The target, an EVE domain-containing protein from Chloroflexota (possibly one domain of it): MEHFMGRSYWAVVLTPENFLITKQKGFKLQGLKSTQKKKVRRIDVGDRMLFYITEQQVFGAVATVTSAFFEDTTKVWSSHDVNEDFRYRVNIEPDFVLEESEYIDAHQIVPRMDFVKKWIPEFWPLAFVGDLHIIPKVDLLLIESEMEKIHRRNPRKNNWGSKKSTKIS

The starting design, a 68-residue minibinder: HRLSPEERARLKRKIRIGLRRLYEEAEEYYNSEDDDDDDDEEEDREFDKRIKKGQKEIKELKEELEEQ

Backbone model:
Amino acid sequence: MEHFMGRSYWAVVLTPENFLITKQKGFKLQGLKSTQKKKVRRIDVGDRMLFYITEQQVFGAVATVTSAFFEDTTKVWSSHDVNEDFRYRVNIEPDFVLEESEYIDAHQIVPRMDFVKKWIPEFWPLAFVGDLHIIPKVDLLLIESEMEKIHRRNPRKNNWGSKKSTKIS
Amino acid sequence: HRLSPEERARLKRKIRIGLRRLYEEAEEYYNSEDDDDDDDEEEDREFDKRIKKGQKEIKELKEELEEQ
């Protein structure tokens, strides 16, 4: 792969229900709406996805795309449009998946995002209308840096070996 | 000087209408099937002009509403 072909960075905009569905499936698969076909065809392996959750106005995850898009009409995600089956899908691997108490409040960080700058501060949520957006690399890295800080403050309890393990053998 | 309750209600209604129009502009722009492109700089420029104008109008209305 030529080194000057950069990967693309995406914002994926999901309802709270659909984010939970992706999370409950292990962040291995993401479906995109039929109206996004042209954008979906531009997604390549190695691209990265920043997950924005509507209504709560938070960032919840970053993932890496691991496949070209494919079509699958098996019902997974929900929509108000009963005919929407999220048929354009990509396989993904999670890079950071936050718990609900850890979600990053978009209000605090969007003033620093290049993606949002065409909207004055009061109207920043309009930048997240639409389900899939190409975003600048710097914006994804900004949010990912905040997720990394959160993981440092909240390490998993079981990532430390227990002294009691010597009693089992 | 001070706005009457009727004048305040009218400004609030104009703001709500302007916000709805901005949302509709954003939805059409961001969800367009032709939105795969880097080769439509004119469409991007026209969108930017329309939202800049719409945002300015709403900001001016909000300032009038909050003004003493």
């Amino acid at each position: 792969m030529e080194h000057f072909m950069g990967r693309s960075y995406w914002a994926v905009v999901l309802t709270p229900e659909n984010f939970l569905i992706t999370k409950q499936k292990g962040f291995k698969l993401q479906g995109l709406k039929s109206t996004q076909k042209k954008k979906v065809r531009r997604i390549d392996v190695g691209d990265r996805m920043l997950f924005y959750i509507t209504e709560q106005q938070v960032f919840g995850a970053v993932a890496t795309v691991t496949s070209a898009f494919f079509e699958d009409t098996t019902k997974v995600w929900s929509s108000h449009d009963v005919n929407e089956d999220f048929r354009y899908r990509v396989n993904i691997e999670p890079d950071f998946v936050l718990e609900e108490s850890e979600y990053i409040d978009a209000h605090q960080i969007v003033p620093r995002m290049d993606f949002v700058k065409k909207w004055i501060p009061e109207f920043w949520p309009l930048a997240f209308v639409g389900d899939l957006h190409i975003i600048p690399k710097v914006d994804l890295l900004l949010i990912e840096s905040e997720m990394e800080k959160i993981h440092r403050r909240n390490p998993r309890k079981n990532n430390w070996g227990s002294k009691k393990s010597t009693k089992i053998s | 000087h001070r706005l009457s309750p009727e004048e305040r209600a009218r400004l609030k209604r104009k703001i709500r209408i302007g916000l709805r129009r901005l949302y509709e502009e954003a939805e059409e722009y961001y969800n367009s099937e032709d939105d795969d492109d880097d080769d439509d700089e004119e469409e991007d420029r026209e969108f930017d002009k329309r939202i800049k104008k719409g945002q300015k109008e709403i900001k001016e209305l909000k300032e009038e509403l909050e003004e003493q």

The target's site combines a hydrophobic patch (Trp119, Ile120, Phe123, Leu126, Val129) with polar and charged residues, including Lys38, Lys39, Lys118, Glu122 and His133. The binder meets it with two helices and their connecting loop. All structures here are models, so every effect on binding is a prediction. Each step edits the reference, the best binder so far.

## Step 1: Positions 26 and 27

With tryptophan in place of Ala26 and methionine in place of Glu27, the binder is predicted to bind far worse. Both original residues lie against the target's Val129, and Ala26 also meets Trp119. The variant has no reliable placement; a bulky indole may not fit where a methyl group sat.

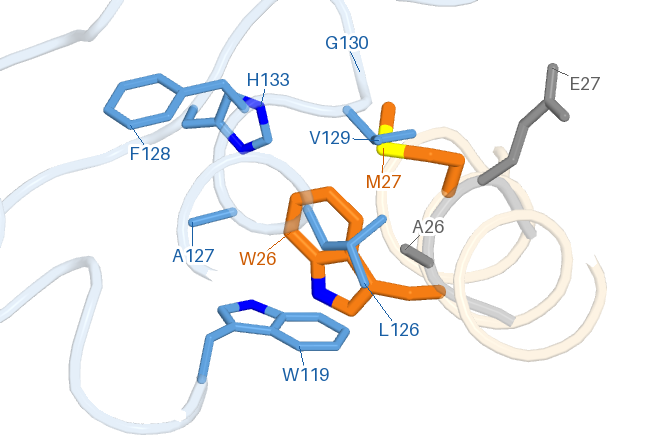
Trp26 and Met27 laid onto the earlier pose near target Trp119 and Val129, with old side chains gray, new ones orange and target residues blue. Each close-up shows one of several predicted models, with close polar atoms joined by dashes; the text goes by what most predictions agree on, which may be fewer bonds.

## Step 2: Positions 30 and 62

Glutamate in place of Tyr30 and isoleucine in place of Lys62 leave predicted binding unchanged. Glu30 gives up tyrosine's contacts with target Trp119, Ala127 and Val129 but forms a salt bridge to Lys39, while Ile62 settles against Phe123. Gains and losses may cancel.

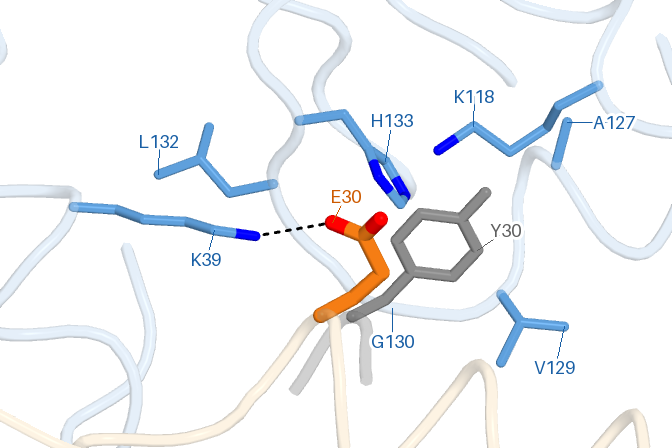
Glutamate at 30, with target Lys39 and His133.

## Step 3: Positions 30 and 34

Glutamate in place of Tyr30, now with proline in place of Asp34, comes out behind in the prediction. Glu30 again trades aromatic packing for the bridge to target Lys39, and Pro34, in the loop, newly touches Lys38. These contacts do not readily explain the decline.

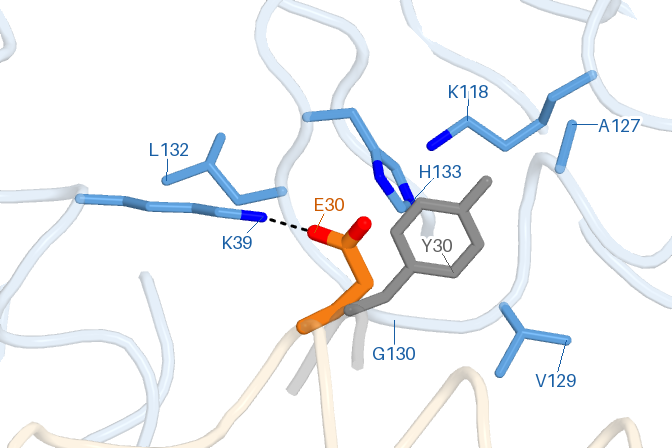
Glutamate at 30, with target Lys39, Gly130 and His133.

## Step 4: Positions 22 and 55

Phenylalanine in place of Leu22 and serine in place of Gln55 sharply reduce predicted binding. No dependable pose emerges. Leu22 fits against target Phe123 and Leu126, where a ring may crowd. Gln55 hydrogen-bonds to the backbone of target Lys118 and Ile120, probably beyond serine's reach.

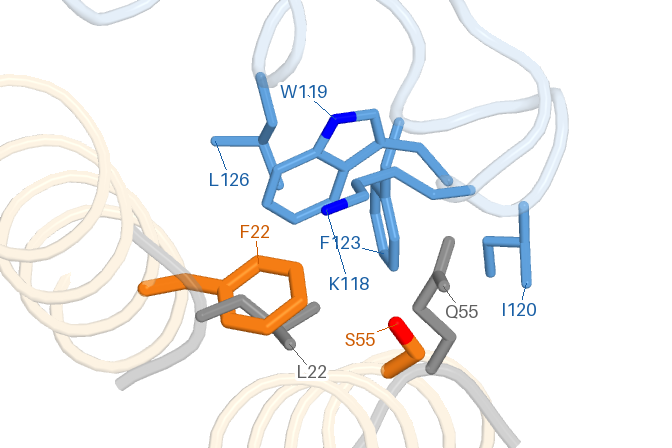
Phe22 and Ser55, with target Lys118, Ile120, Phe123 and Leu126.

## Step 5: Positions 29 and 55

Lysine in place of Tyr29 and isoleucine in place of Gln55 are predicted to destabilize the complex. Position 29 loses a faint contact with target Lys118, and binder Ile51 also parts from that lysine. Ile55 still touches Phe123, but its hydrocarbon side chain cannot make glutamine's hydrogen bonds, a plausible cost.

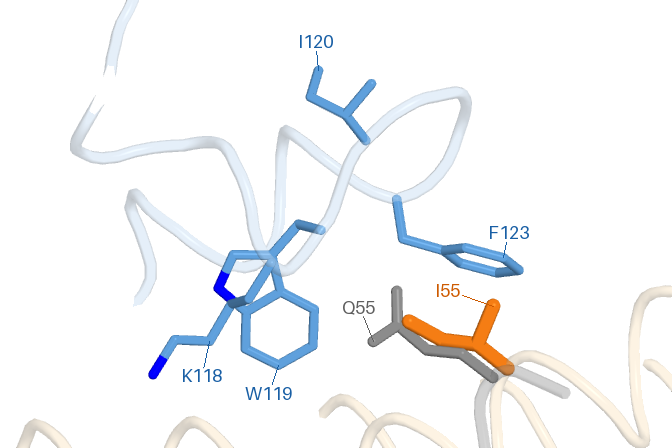
Isoleucine at 55, with target Lys118, Ile120 and Phe123.

## Step 6: Positions 55 and 58

Predicted binding is much weaker with leucine in place of Gln55 and tyrosine in place of Ile58. The model finds no convincing arrangement. Leucine again removes the amide that binds the target's backbone, and tyrosine may be too large where Ile58 meets target Phe123.

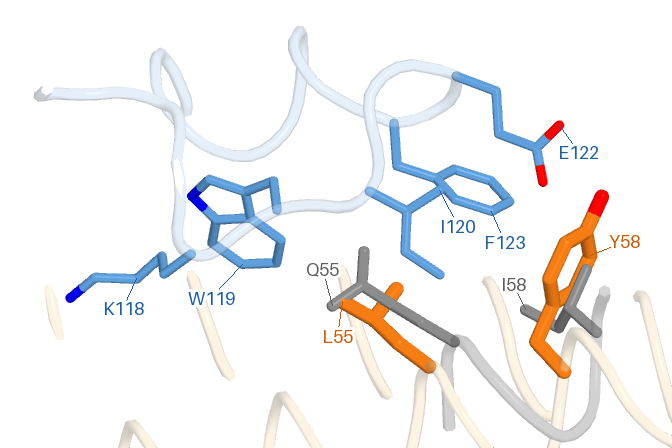
Leu55 and Tyr58, with target Trp119, Ile120 and Phe123.

## Step 7: Positions 19 and 30

With tyrosine in place of Leu19 and glutamate in place of Tyr30, the binder is predicted to bind better. Leu19 reached only target Phe123, whereas the broader ring also covers Leu126, and Glu30 pairs with Lys39. Since glutamate brought no gain in its earlier pairings, Tyr19 probably contributes. Both edits are carried into the new reference.

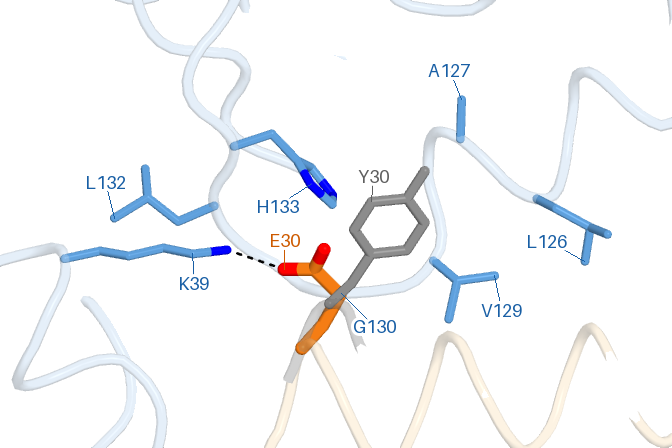
Glutamate at 30, with target Lys39, Gly130 and His133.

## Step 8: Positions 50 and 59

Leucine in place of Arg50 and glutamine in place of Lys59 make little difference to predicted binding. Position 50 stays clear of the target. Gln59 gains contact with target Ile120, and binder Asp37 bridges to Lys38, with no evident benefit.

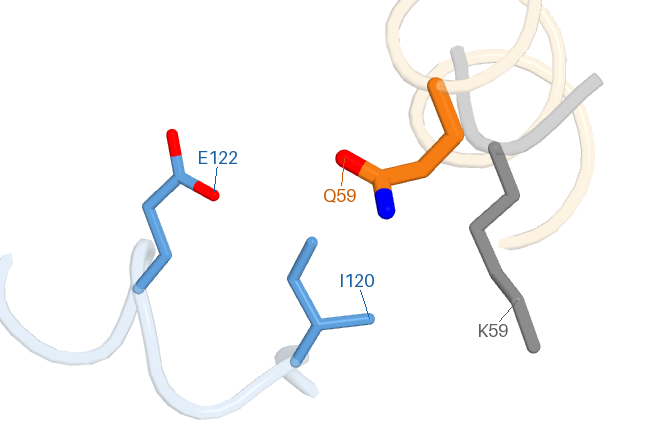
Glutamine at 59, with target Ile120 and Glu122.

## Step 9: Positions 30 and 35

Glutamine in place of Glu30 and arginine in place of Asp35 come out level in the prediction. A hydrogen bond replaces the salt bridge to target Lys39, and Arg35 only grazes Lys38. Position 30 apparently does not require a charge.

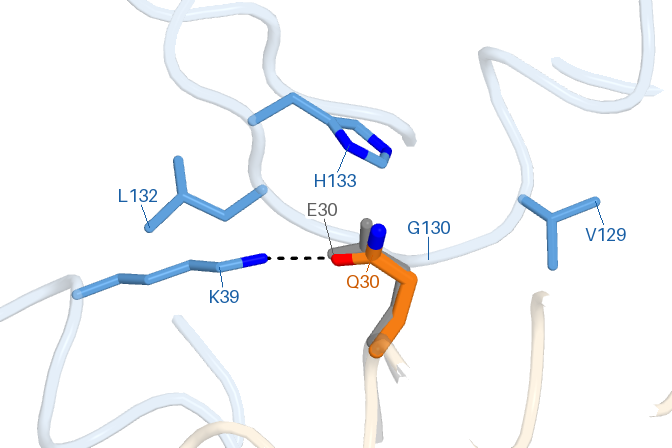
Glutamine at 30, with target Lys39, Gly130 and His133.

## Step 10: Positions 22 and 34

The binder falls far behind in the prediction with methionine in place of Leu22 and proline in place of Asp34. Met22 keeps target Phe123 and Leu126 but loses Trp119, which leucine touches in this reference. Pro34 leans more firmly on Lys38. Branched leucine may fill this hydrophobic spot better than flexible methionine.

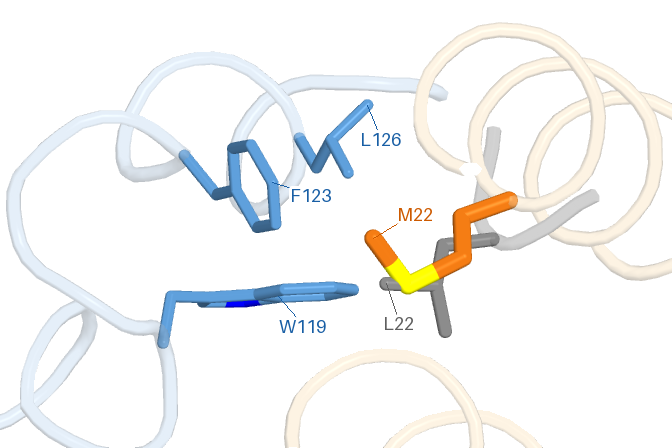
Methionine at 22, with target Trp119, Phe123 and Leu126.

## Step 11: Positions 30 and 43

Leucine in place of Glu30 and arginine in place of Glu43 are predicted to strongly destabilize the complex. Leu30 has a backbone-mediated hydrogen bond with target Lys39 but loses the salt bridge and the contacts with Gly130 and His133. Binder Tyr19 also slips off Leu126. Position 43 makes no lasting contact either way, so leucine in polar surroundings is the likelier cause.

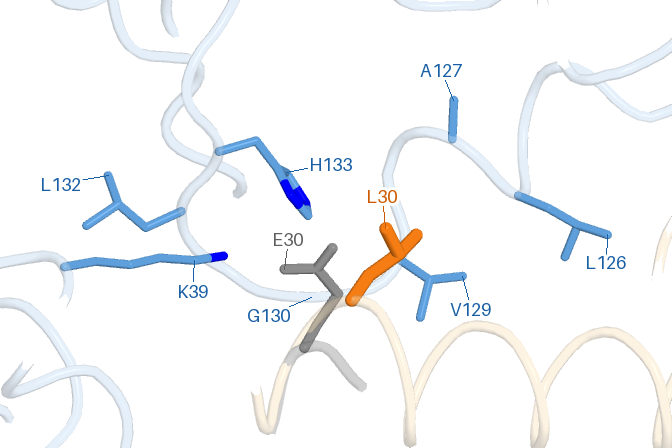
Leucine at 30, with target Lys39, Gly130 and His133.

## Step 12: Positions 34 and 59

Predicted binding holds steady with glutamate in place of Asp34 and arginine in place of Lys59. Both keep their charge and reach further: Glu34 makes a backbone-mediated hydrogen bond with target Lys38, and Arg59 touches Ile120. Such peripheral contacts seem to add little.

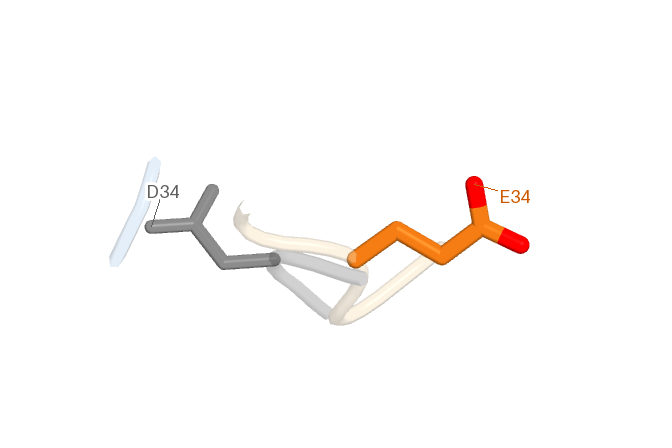
Glutamate at 34, with the old binder laid onto the new pose and no target residue close enough to draw.

## Step 13: Positions 34 and 62

Proline in place of Asp34 and isoleucine in place of Lys62 leave predicted binding about the same. Ile62 exchanges a salt bridge with target Glu122 for contact with Phe123, Pro34 rests on Lys38, and binder Phe47 leaves Trp119. Proline is tolerated here, which casts more suspicion on methionine in step 10.

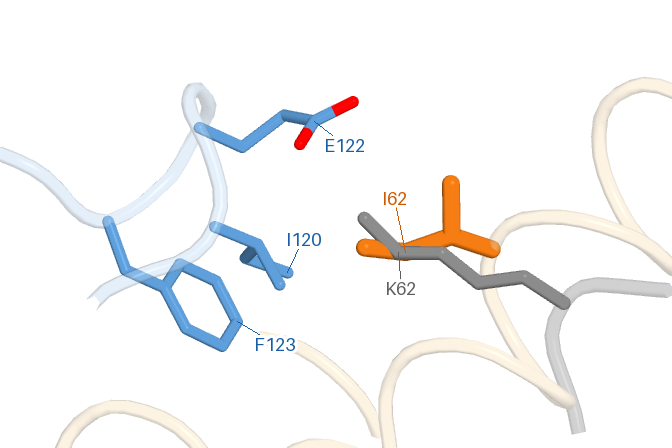
Isoleucine at 62, with target Glu122 and Phe123.

## Step 14: Positions 30 and 31

With serine in place of Glu30 and glutamine in place of Asn31, predicted binding is essentially unchanged. The bridge to target Lys39 disappears, but Ser30 hydrogen-bonds with Gln36, Gln31 meets Thr35, and the binder's loop gains hydrogen bonds to Thr35 and Lys38. This new polar network may compensate.

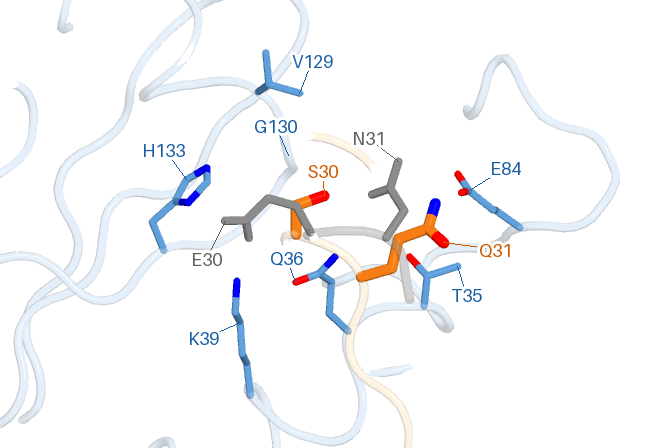
Ser30 and Gln31, with target Thr35, Gln36 and Lys39.

## Step 15: Positions 43 and 62

Methionine in place of Glu43 and histidine in place of Lys62 neither improve nor reduce predicted binding. Position 43 remains out of contact, and His62 merely brushes target Glu122 and Phe123. Lysine's salt bridge to Glu122 again looks dispensable.

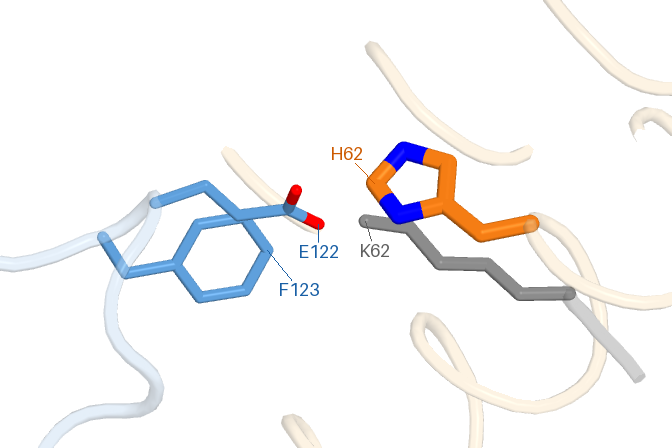
Histidine at 62, with target Glu122 and Phe123.

## Step 16: Positions 19 and 23

Leucine in place of Tyr19 and serine in place of Tyr23 give weaker predicted binding. Leu19 loses target Leu126, and little Ser23 hardly reaches Leu126 or Val129. Both edits uncover hydrophobic surface, so either or both could be responsible.

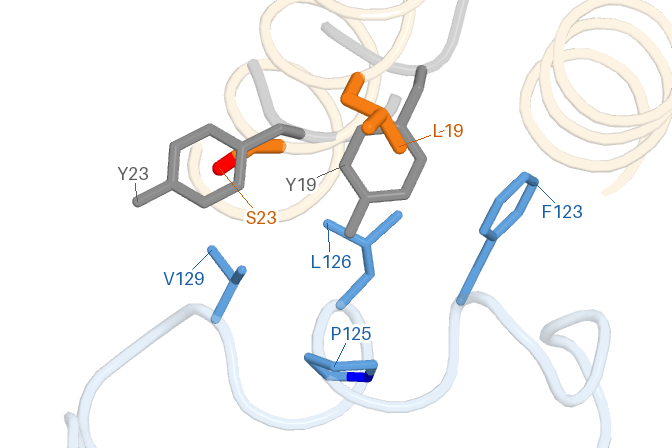
Leu19 and Ser23, with target Phe123, Leu126 and Val129.

## Step 17: Positions 58 and 62

Alanine in place of Ile58 and isoleucine in place of Lys62 improve predicted binding. Ala58 still touches target Phe123, which gains binder Ile15 as a neighbor and loses Gln55. Ile62 lies against Glu122 without a salt bridge, and binder Glu66 comes near that like charge. Ile62 gave no gain in earlier pairings, so the smaller Ala58 may let Phe123 settle between the helices, though neither edit is tested alone. This variant becomes the reference.

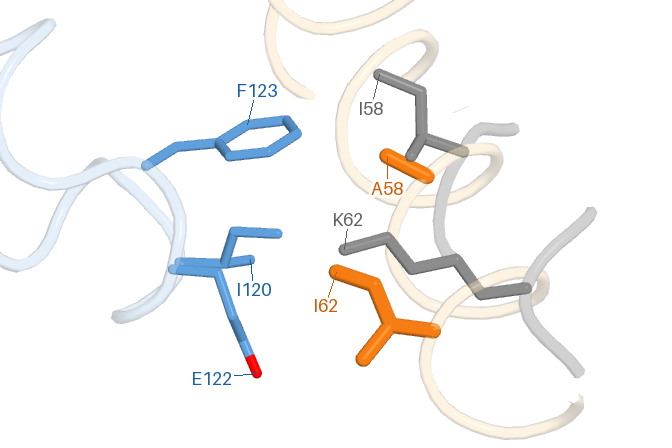
Ala58 and Ile62, with target Glu122 and Phe123.

## Step 18: Positions 25 and 27

Leucine in place of Glu25 and arginine in place of Glu27 have no clear effect on predicted binding. Position 25 stays off the interface, while Arg27 turns a glancing contact with target Val129 into a fuller one. The reference stands.

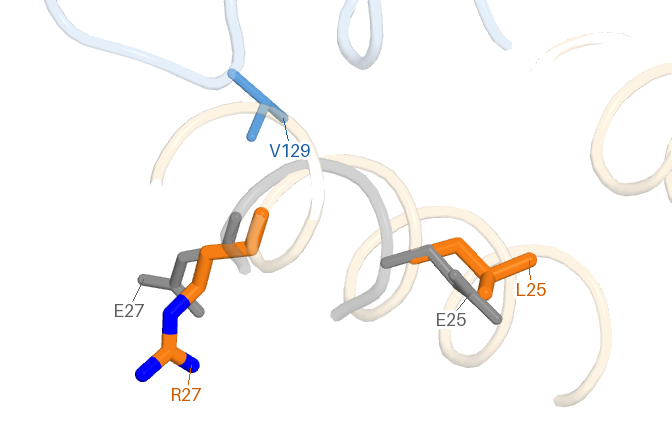
Leu25 and Arg27, with target Val129.

## What this target wants

The best design comes from step 17, carries Tyr19, Glu30, Ala58 and Ile62, and is predicted to bind far better than the start: HRLSPEERARLKRKIRIGYRRLYEEAEEYENSEDDDDDDDEEEDREFDKRIKKGQKEAKELIEELEEQ

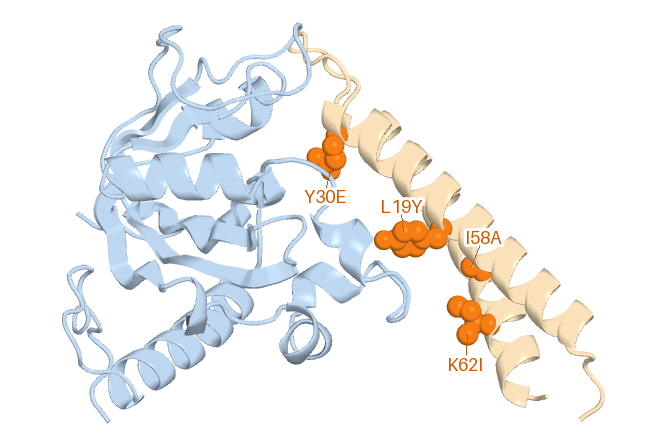
The final complex, with the target pale blue, the binder pale orange and side chains that differ from the start as orange spheres.

The predictions favor close-fitting cover for the target's hydrophobic patch. On the binder's first helix, that means tyrosines at 19 and 23, leucine at 22 and alanine at 26. On the second, Phe47 and Ile51 cover target Trp119, Asp48 pairs with Lys118, and a small residue at 58, accompanied by Ile62, suits Phe123.

They also favor keeping Gln55 for its hydrogen bonds to the target's backbone, and a polar residue at 30, near target Lys39. Extra contacts from the loop or position 59 bring little.

The edits to avoid, each seen only in a pair, are large rings at 22, 26 or 58, methionine at 22, serine at 23, leucine at 30 and replacing Gln55 with a short or nonpolar side chain.